Side-chain replacements in a minibinder against a cyclic nucleotide-binding domain-containing protein

The target is a cyclic nucleotide-binding domain-containing protein from Bacillota.

Target sequence: MHIIEIIESNKGIKKILRDCPYEILKKWEFKEYSKGQLICHQDMQYEYFYIIVKGYANISLTAENGKKYSQAIYKNGDYFGELEIFDNKPYICSIEALTDIQVIRIGRENFLKWIDKDKSFSLHIMKTFRKEINFHCIYRCR

Starting binder sequence: MLSRSEYMRLHLELSARAERTYKRFVRALRRGDSEARVFRLSRRAVRYSQRAFRAYAKVLALQ

Predicted structure:
């Protein structure tokens, strides 16, 4: 599925990518995962920023007792991976497809070029960081 | 302040609520229930799970 078709069919994604330069817009990859597949594994490092096009994902932390604790449920228009790209650190949580899921993803290098060229998106990400910081502080201070 | 055993009981209770609510969320999602109901159940399930994790963290901190 081509990025233009995705943008035209998804209002939230269209808003996110509104000012993404064309040379970067061409770099987005479409990926599909089946229900139950892990998109990202806890403690592994991935070099991508992801936006969910369709479906639901569970973001969970597995503790030393072996038990999983759901931290968030993401759906179409939600995104992840931005914190791990900026910190260059492994994922804190696993991300599991709850339904068949469609995502678009972009590599770290192109994501950073996008941030550098798109002030609107950069400001949006800064507001999101403020909310995510509160979430991580609550769950890391156990 | 709760004791270690009281936090363990709290953890088990919250975990049970999280599991029940999560199953309701998944069922609602598969059934095609309203977006509002699916979202509400997902947020509730996550909240119980987060509280369960915090209670578990207290158990580990108390000896």
């Amino acid at each position: 599925m081509h990025i233009i078709e995705i943008i035209e069919s998804n209002k939230g994604i269209k808003k996110i990518l509104r000012d993404c330069p064309y040379e970067i817009l061409k770099k987005w990859e479409f990926k599909e995962y089946s229900k139950g597949q892990l998109i990202c594994h806890q403690d592994m490092q991935y070099e991508y920023f992801y936006i969910i096009v369709k479906g639901y994902a569970n973001i969970s932390l597995t503790a030393e007792n072996g038990k999983k604790y759901s931290q968030a449920i993401y759906k179409n228009g939600d995104y992840f991976g931005e914190l791990e790209i900026f910190d260059n650190k492994p994922y804190i949580c696993s991300i599991e497809a709850l339904t068949d899921i469609q995502v678009i993803r972009i590599g770290r290098e192109n994501f950073l070029k996008w941030i550098d060229k798109d002030k609107s998106f950069s400001l949006h990400i800064m507001k999101t960081f403020r909310k995510e910081i509160n979430f991580h502080c609550i769950y890391r201070c156990r | 302040m709760l004791s270690r055993s009281e936090y363990m009981r709290l953890h088990l209770e919250l975990s049970a609520r999280a599991e029940r609510t999560y199953k309701r969320f998944v069922r609602a999602l598969r059934r095609g229930d309203s977006e509002a109901r699916v979202f509400r159940l997902s947020r509730r399930a996550v909240r119980y799970s987060q509280r369960a994790f915090r209670a578990y963290a207290k158990v580990l901190a108390l000896q």

All structures and binding effects described here are model predictions, and experiments might show otherwise.

Trial 1 changes the binder's Leu29 to Val, Val38 to Ala and Gln50 to Tyr. Set against the running best, here the starting design, the variant is predicted to bind far more weakly. Originally, Leu29 in the first helix rests on target Tyr56 and Thr99, while in the second helix Val38 meets the same tyrosine and Gln50 hydrogen-bonds to the backbone of target Gln71. The variant has no reliable placement. Shorter side chains may leave the tyrosine uncovered, and a bulky ring may disrupt the hydrogen bond, but these effects cannot be separated.

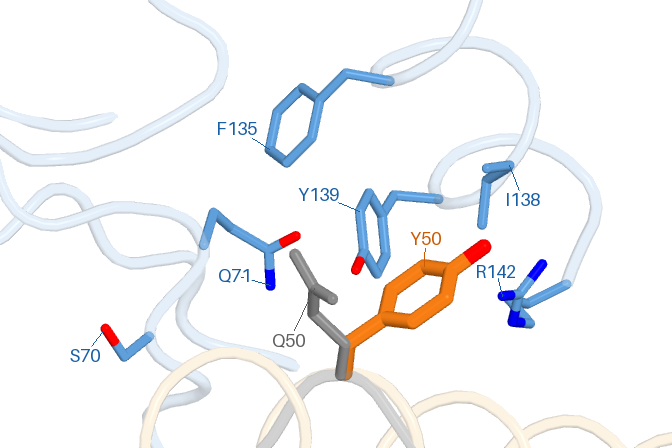
Gln50 to Tyr, overlaid on the earlier pose near target Ser70, Gln71 and Tyr139, with the old side chain gray, the new one orange and target residues blue. Throughout, dashed lines are the polar contacts of just the one model drawn; the description keeps to bonds found in a majority of the models.

Trial 2 changes the binder's His11 to Phe. On the modelled evidence, this is a large loss for binding. The histidine, in the first helix, lies against target Lys67 and Tyr69 and hydrogen-bonds to the latter. Phenylalanine keeps a ring but lacks the nitrogens needed for that bond, which may be why the variant finds no well-defined position on the target.

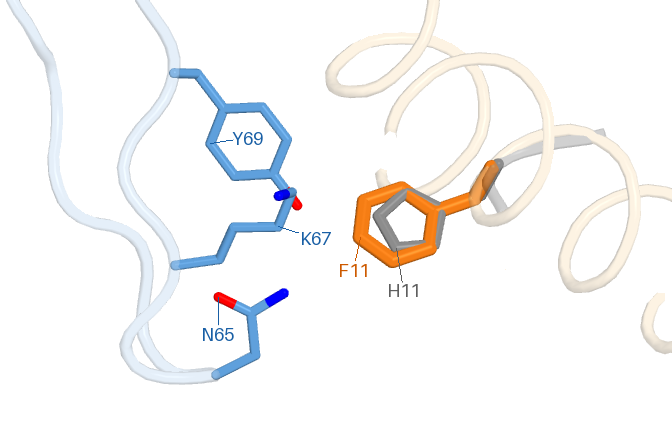
His11 to Phe, overlaid on the earlier pose beside target Asn65, Lys67 and Tyr69.

Trial 3 combines Glu35 to Asn, Val46 to Leu and Phe53 to Leu in the binder's second helix. Of the two designs, the better predicted binder is the running best. There, Glu35 grazes target Lys75, Val46 sits on target Gln71 and Ala72, and Phe53 nestles among target Leu61, Tyr69 and Tyr139. The variant's placement is uncertain. Losing a charge or reshaping either hydrophobic contact could contribute.

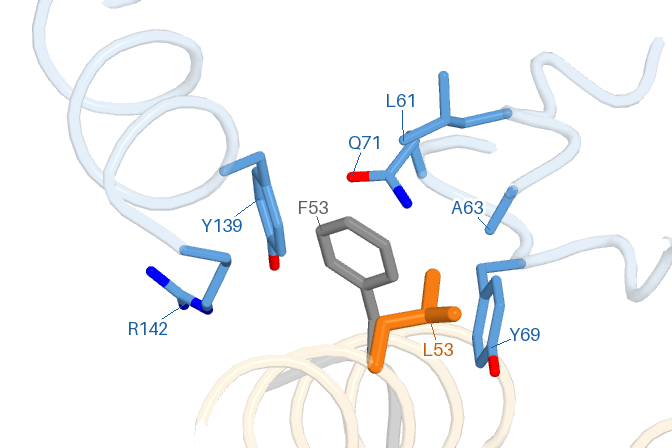
Phe53 to Leu, overlaid on the earlier pose among target Leu61, Tyr69 and Tyr139.

Trial 4 changes the binder's His11 to Phe, Glu35 to Phe and Ala52 to Ile. These replacements severely compromise predicted affinity. They remove the histidine's hydrogen bond to target Tyr69, take away the acid near target Lys75, and add bulk where Ala52 of the second helix already touches that tyrosine. No dependable pose emerges. Since Phe11 alone is very damaging, the trial says little about the other two.

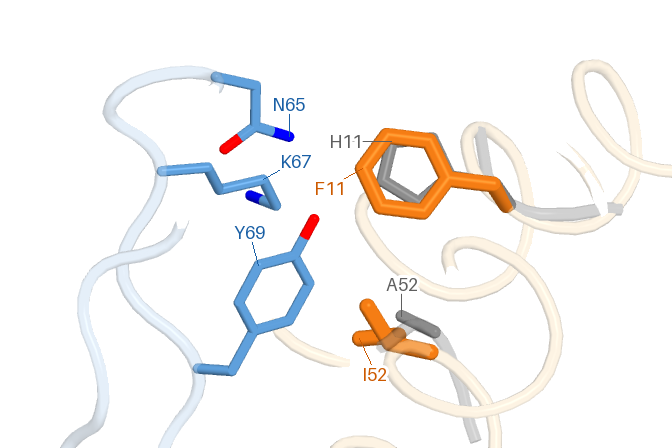
His11 to Phe and Ala52 to Ile, overlaid on the earlier pose around target Lys67 and Tyr69.

In trial 5 the binder is modified by Ala57 to Gln, and its predicted affinity rises. The alanine, late in the second helix, makes no lasting contact, whereas the glutamine just reaches target Tyr139 and Arg142. A longer polar side chain plausibly suits this edge of the interface, although such light contact is only a partial explanation. Gln57 is carried forward.

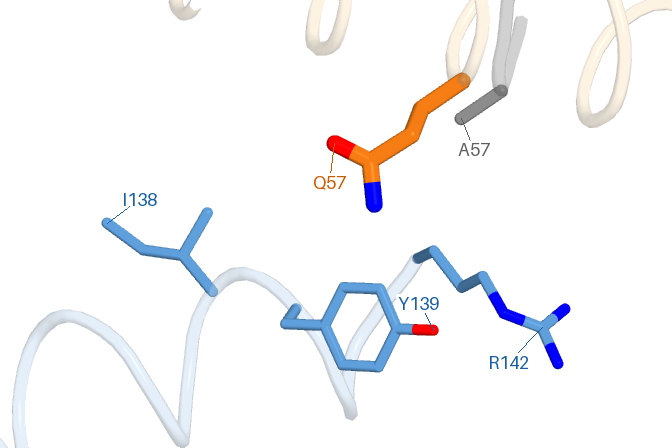
Ala57 to Gln, with target Ile138, Tyr139 and Arg142.

Trial 6 changes the binder's Ser42 to Asn. Compared with the new running best, the variant's computed binding is far inferior. The serine, in the second helix, sits directly against Ile73 on a target strand, and with asparagine the binder cannot be placed with confidence. The space probably accommodates only a small side chain.

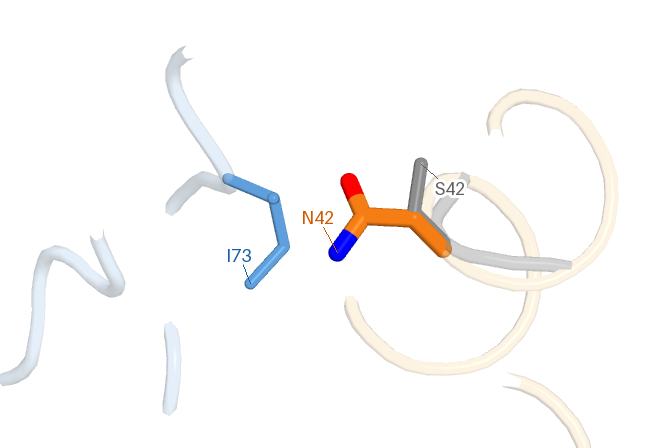
Ser42 to Asn, overlaid on the earlier pose next to target Ile73.

Trial 7 changes the binder's Phe53 to Asp. By prediction, this is a heavy loss for binding. The phenyl ring covers a largely hydrophobic patch formed by target Leu61, Tyr69 and Tyr139, while the variant has no convincing pose. Aspartate would leave much of the patch uncovered and bring a charge that is costly to bury.

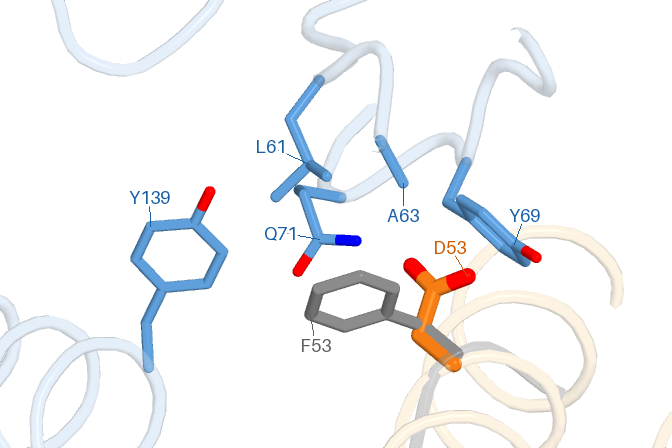
Phe53 to Asp, overlaid on the earlier pose among target Leu61, Tyr69 and Tyr139.

Trial 8 changes the binder's Glu35 to Lys. Between this variant and the running best, the predictions favor the running best. In that design, Glu35 forms a salt bridge with target Lys75. The variant's position on the target is uncertain, presumably because the replacement exchanges that attraction for repulsion between like charges.

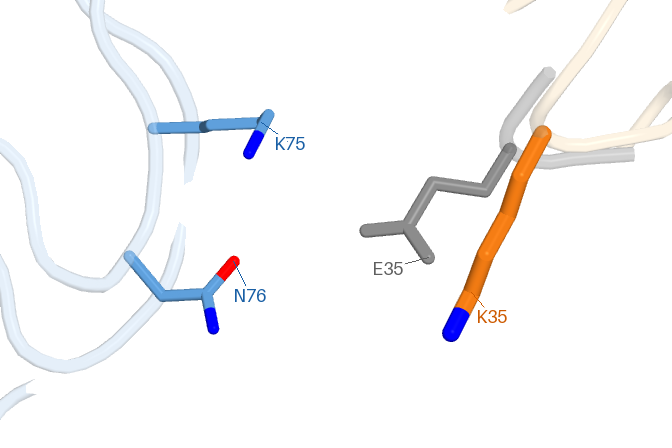
Glu35 to Lys, with target Lys75 and Asn76.

Trial 9 changes the same binder residue, Glu35, to Pro. The replacement sharply reduces predicted affinity. Proline cannot form the salt bridge to target Lys75 either, and again no reliable pose results. Its ring also restricts the backbone and may disturb the beginning of the second helix, which could explain why it fares so poorly.

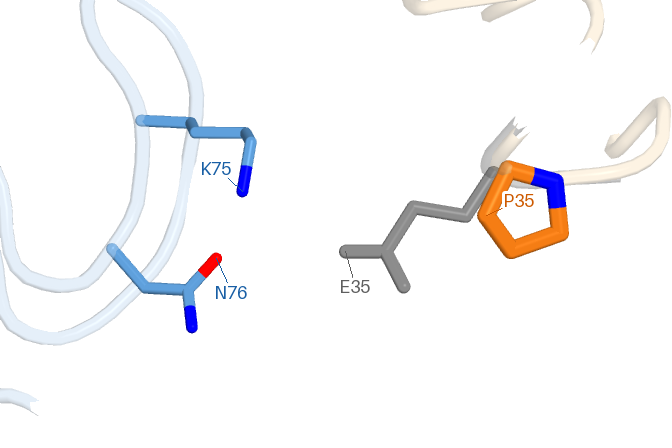
Glu35 to Pro, overlaid on the earlier pose near target Lys75 and Asn76.

In trial 10 the binder receives Ser49 to Ile, Gln50 to Arg and Tyr56 to Phe, and its modelled affinity falls steeply. In the running best, Ser49 and Gln50 lie against target Ser70 and Gln71, respectively, and hydrogen-bond to their backbone. The binder's Tyr56, further along the second helix, rests on target Ala63 and Asn65. The variant lacks a credible pose. An exposed strand backbone needs well-placed polar partners, so disturbing those bonds is a likely cause, though no replacement is tested alone.

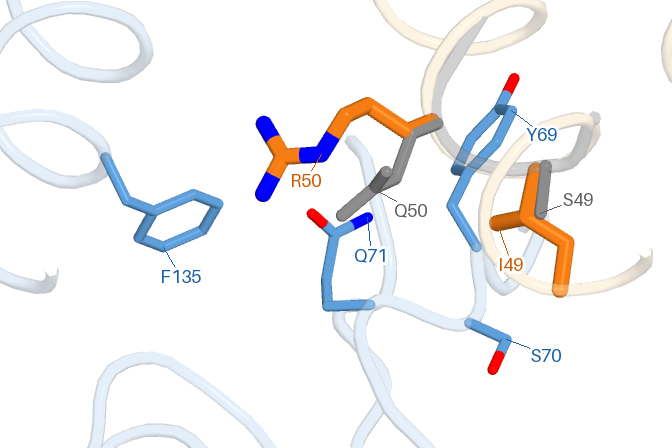
Ser49 to Ile and Gln50 to Arg, overlaid on the earlier pose along target Tyr69, Ser70 and Gln71.

Trial 11 changes the binder's Phe39 to Asp. Set against the running best, the variant shows superior predicted binding. The phenylalanine, one helical turn beyond Glu35, has no persistent contact, whereas the aspartate lies against target Lys75 and forms a salt bridge with it. The gain probably comes from exchanging an idle hydrophobic ring for a complementary charge. Asp39 joins Gln57 in the running best.

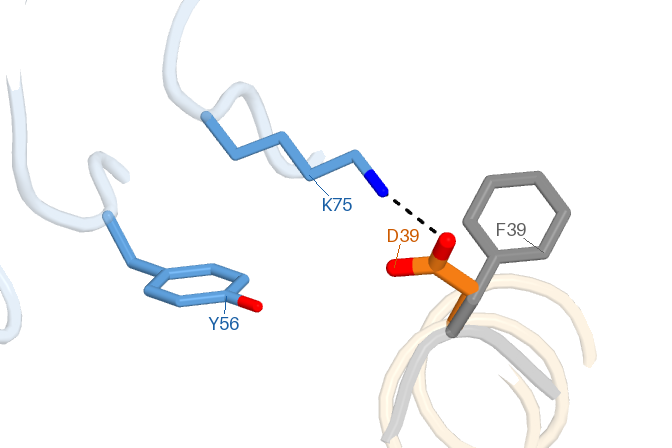
Phe39 to Asp, with target Tyr56 and Lys75.

Trial 12 changes the binder's Met1 to Gly, Val26 to Leu and Gln63 to Ala. Taken together, these are a computed gain for binding. The terminal residues make no steady contact before or after. In the first helix, Leu26 brushes target Leu98, with which the shorter valine has no lasting contact. This may extend the hydrophobic interface a little, but no single replacement can be credited. All three are kept.

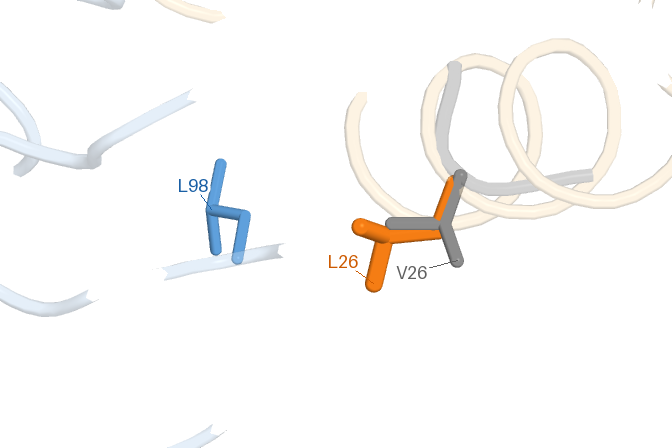
Val26 to Leu, with target Leu98.

Trial 13 changes the binder's Phe25 to Ile, Val46 to Ser and Phe53 to Tyr. Of the two designs, the running best is by far the better predicted binder. Phe25, in the first helix, spans target Ile73 and Leu98, whereas isoleucine only skims Ile73. Ser46 gains a hydrogen bond to the backbone of target Gln71 but gives up the valine's packing on Gln71, Ala72 and Ile73. Tyr53 keeps target Leu61 and Tyr69 and adds Ala63 and Tyr139. Elsewhere, the binder's Leu29 reaches target Leu98, and its Gln50 stops packing against target Gln71. The new contacts seem not to repay the lost hydrophobic cover, though the individual effects are unresolved.

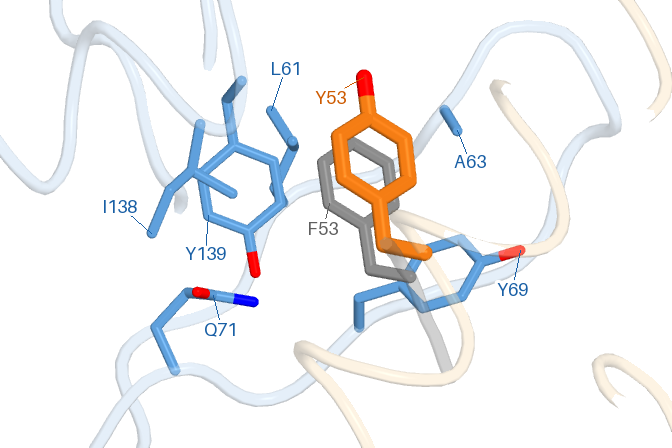
Phe53 to Tyr, with target Leu61, Ala63, Tyr69 and Tyr139.

Trial 14 changes the binder's Ser42 to Val. This replacement greatly compromises predicted affinity. Valine touches target Ile73 just as serine does, and the binder's Phe25 gains contact with target Tyr56, so the contacts alone do not explain the loss. Since both polar asparagine and nonpolar valine fare badly here, size is the likelier constraint.

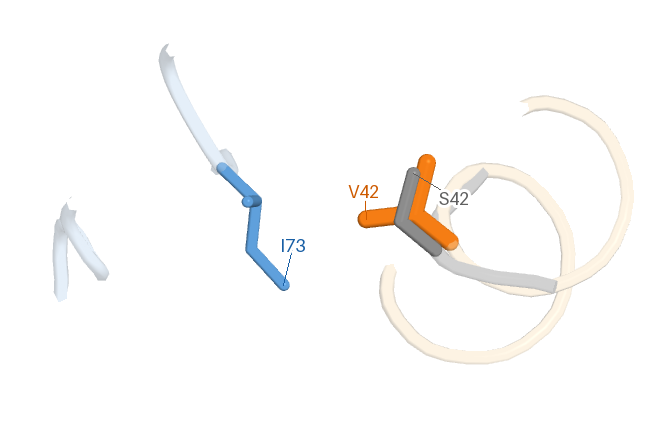
Ser42 to Val, with target Ile73.

In trial 15 the binder is altered by Ala52 to Val, and its expected affinity drops sharply. Both side chains rest on target Tyr69. With valine, the binder's Tyr56 also meets that ring, while its Gln50 no longer packs against target Gln71. A branched residue may wedge the helix away from its close fit on the strand, a reading also consistent with the variant that contains Ile52.

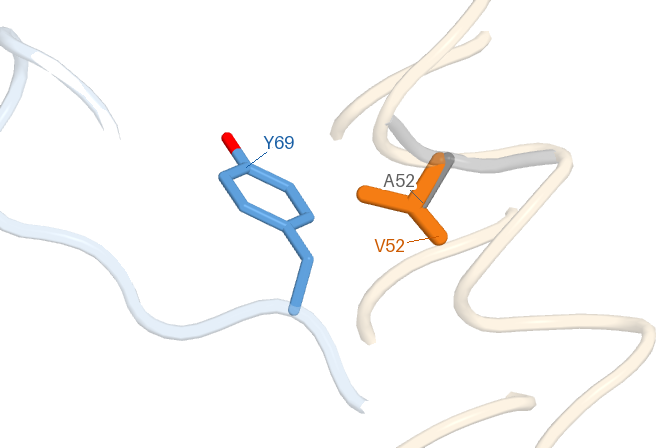
Ala52 to Val, with target Tyr69.

Trial 16 changes the binder's Tyr48 to Asp. Compared with the running best, the variant is predicted to bind more tightly. Neither side chain at this second-helix position makes steady contact with the target, but the binder's Tyr22 gains a hydrogen bond to target Asn58. The effect therefore appears indirect, perhaps a small adjustment between the helices, and its mechanism is unclear. Asp48 is carried forward.

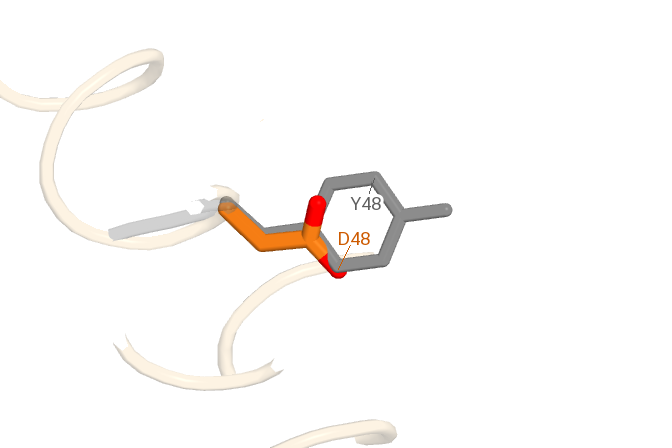
Tyr48 to Asp, with no target residue close enough to be drawn.

Trial 17 changes the binder's Glu19 to Asp. In the predictions, this makes essentially no difference to binding. The glutamate, in the first helix, has no lasting contact, while the aspartate forms a salt bridge with target Lys67. An exposed ion pair may gain little over the same charges surrounded by water. The running best retains Glu19.

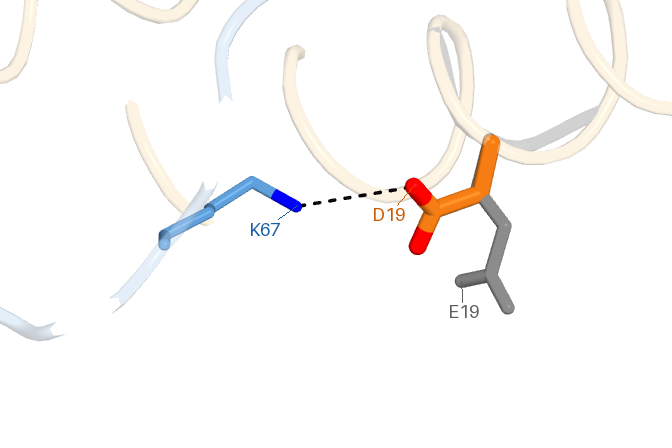
Glu19 to Asp, with target Lys67.

The best design overall is that of trial 16, carrying Met1 to Gly, Val26 to Leu, Phe39 to Asp, Tyr48 to Asp, Ala57 to Gln and Gln63 to Ala. Its interface is modelled with confidence, and its predicted binding is far better than that of the starting design.

Final binder sequence: GLSRSEYMRLHLELSARAERTYKRFLRALRRGDSEARVDRLSRRAVRDSQRAFRAYQKVLALA

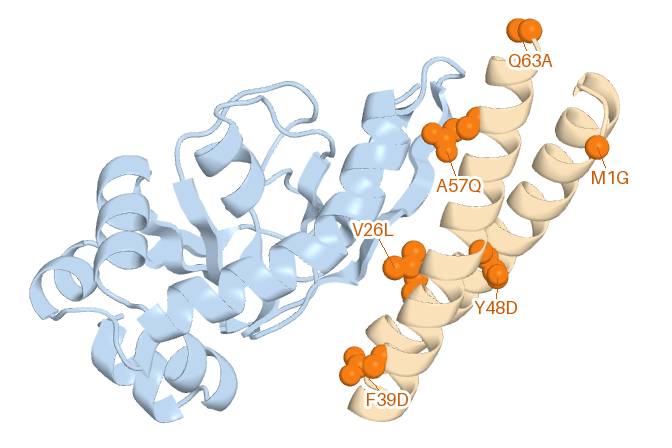
The whole final complex, with the target pale blue, the binder pale orange and side chains that differ from the start as orange spheres.

For this target, the predictions favor keeping the central contacts and making gains around them. The binder's Phe53 supplies a large hydrophobic ring for target Leu61, Tyr69 and Tyr139, and its His11 a hydrogen bond to target Tyr69. Small residues suit binder positions 42 and 52, against target Ile73 and Tyr69. Acids at binder positions 35 and 39 complement target Lys75, while Gln57 and, indirectly, Asp48 also help.

Other preferences rest only on combined replacements. These include hydrophobic binder residues at 25, 29, 38 and 46 over target Tyr56, Ala72, Ile73 and Leu98, and polar Ser49 and Gln50 for the backbone of target Ser70 and Gln71. The binder's Tyr22 and Tyr56 add hydrogen bonds to target Asn58 and the backbone of target Asn65, respectively. In the binder, the predictions disfavor extra bulk at 42 or 52, an acid at 53, phenylalanine at 11, and lysine or proline at 35.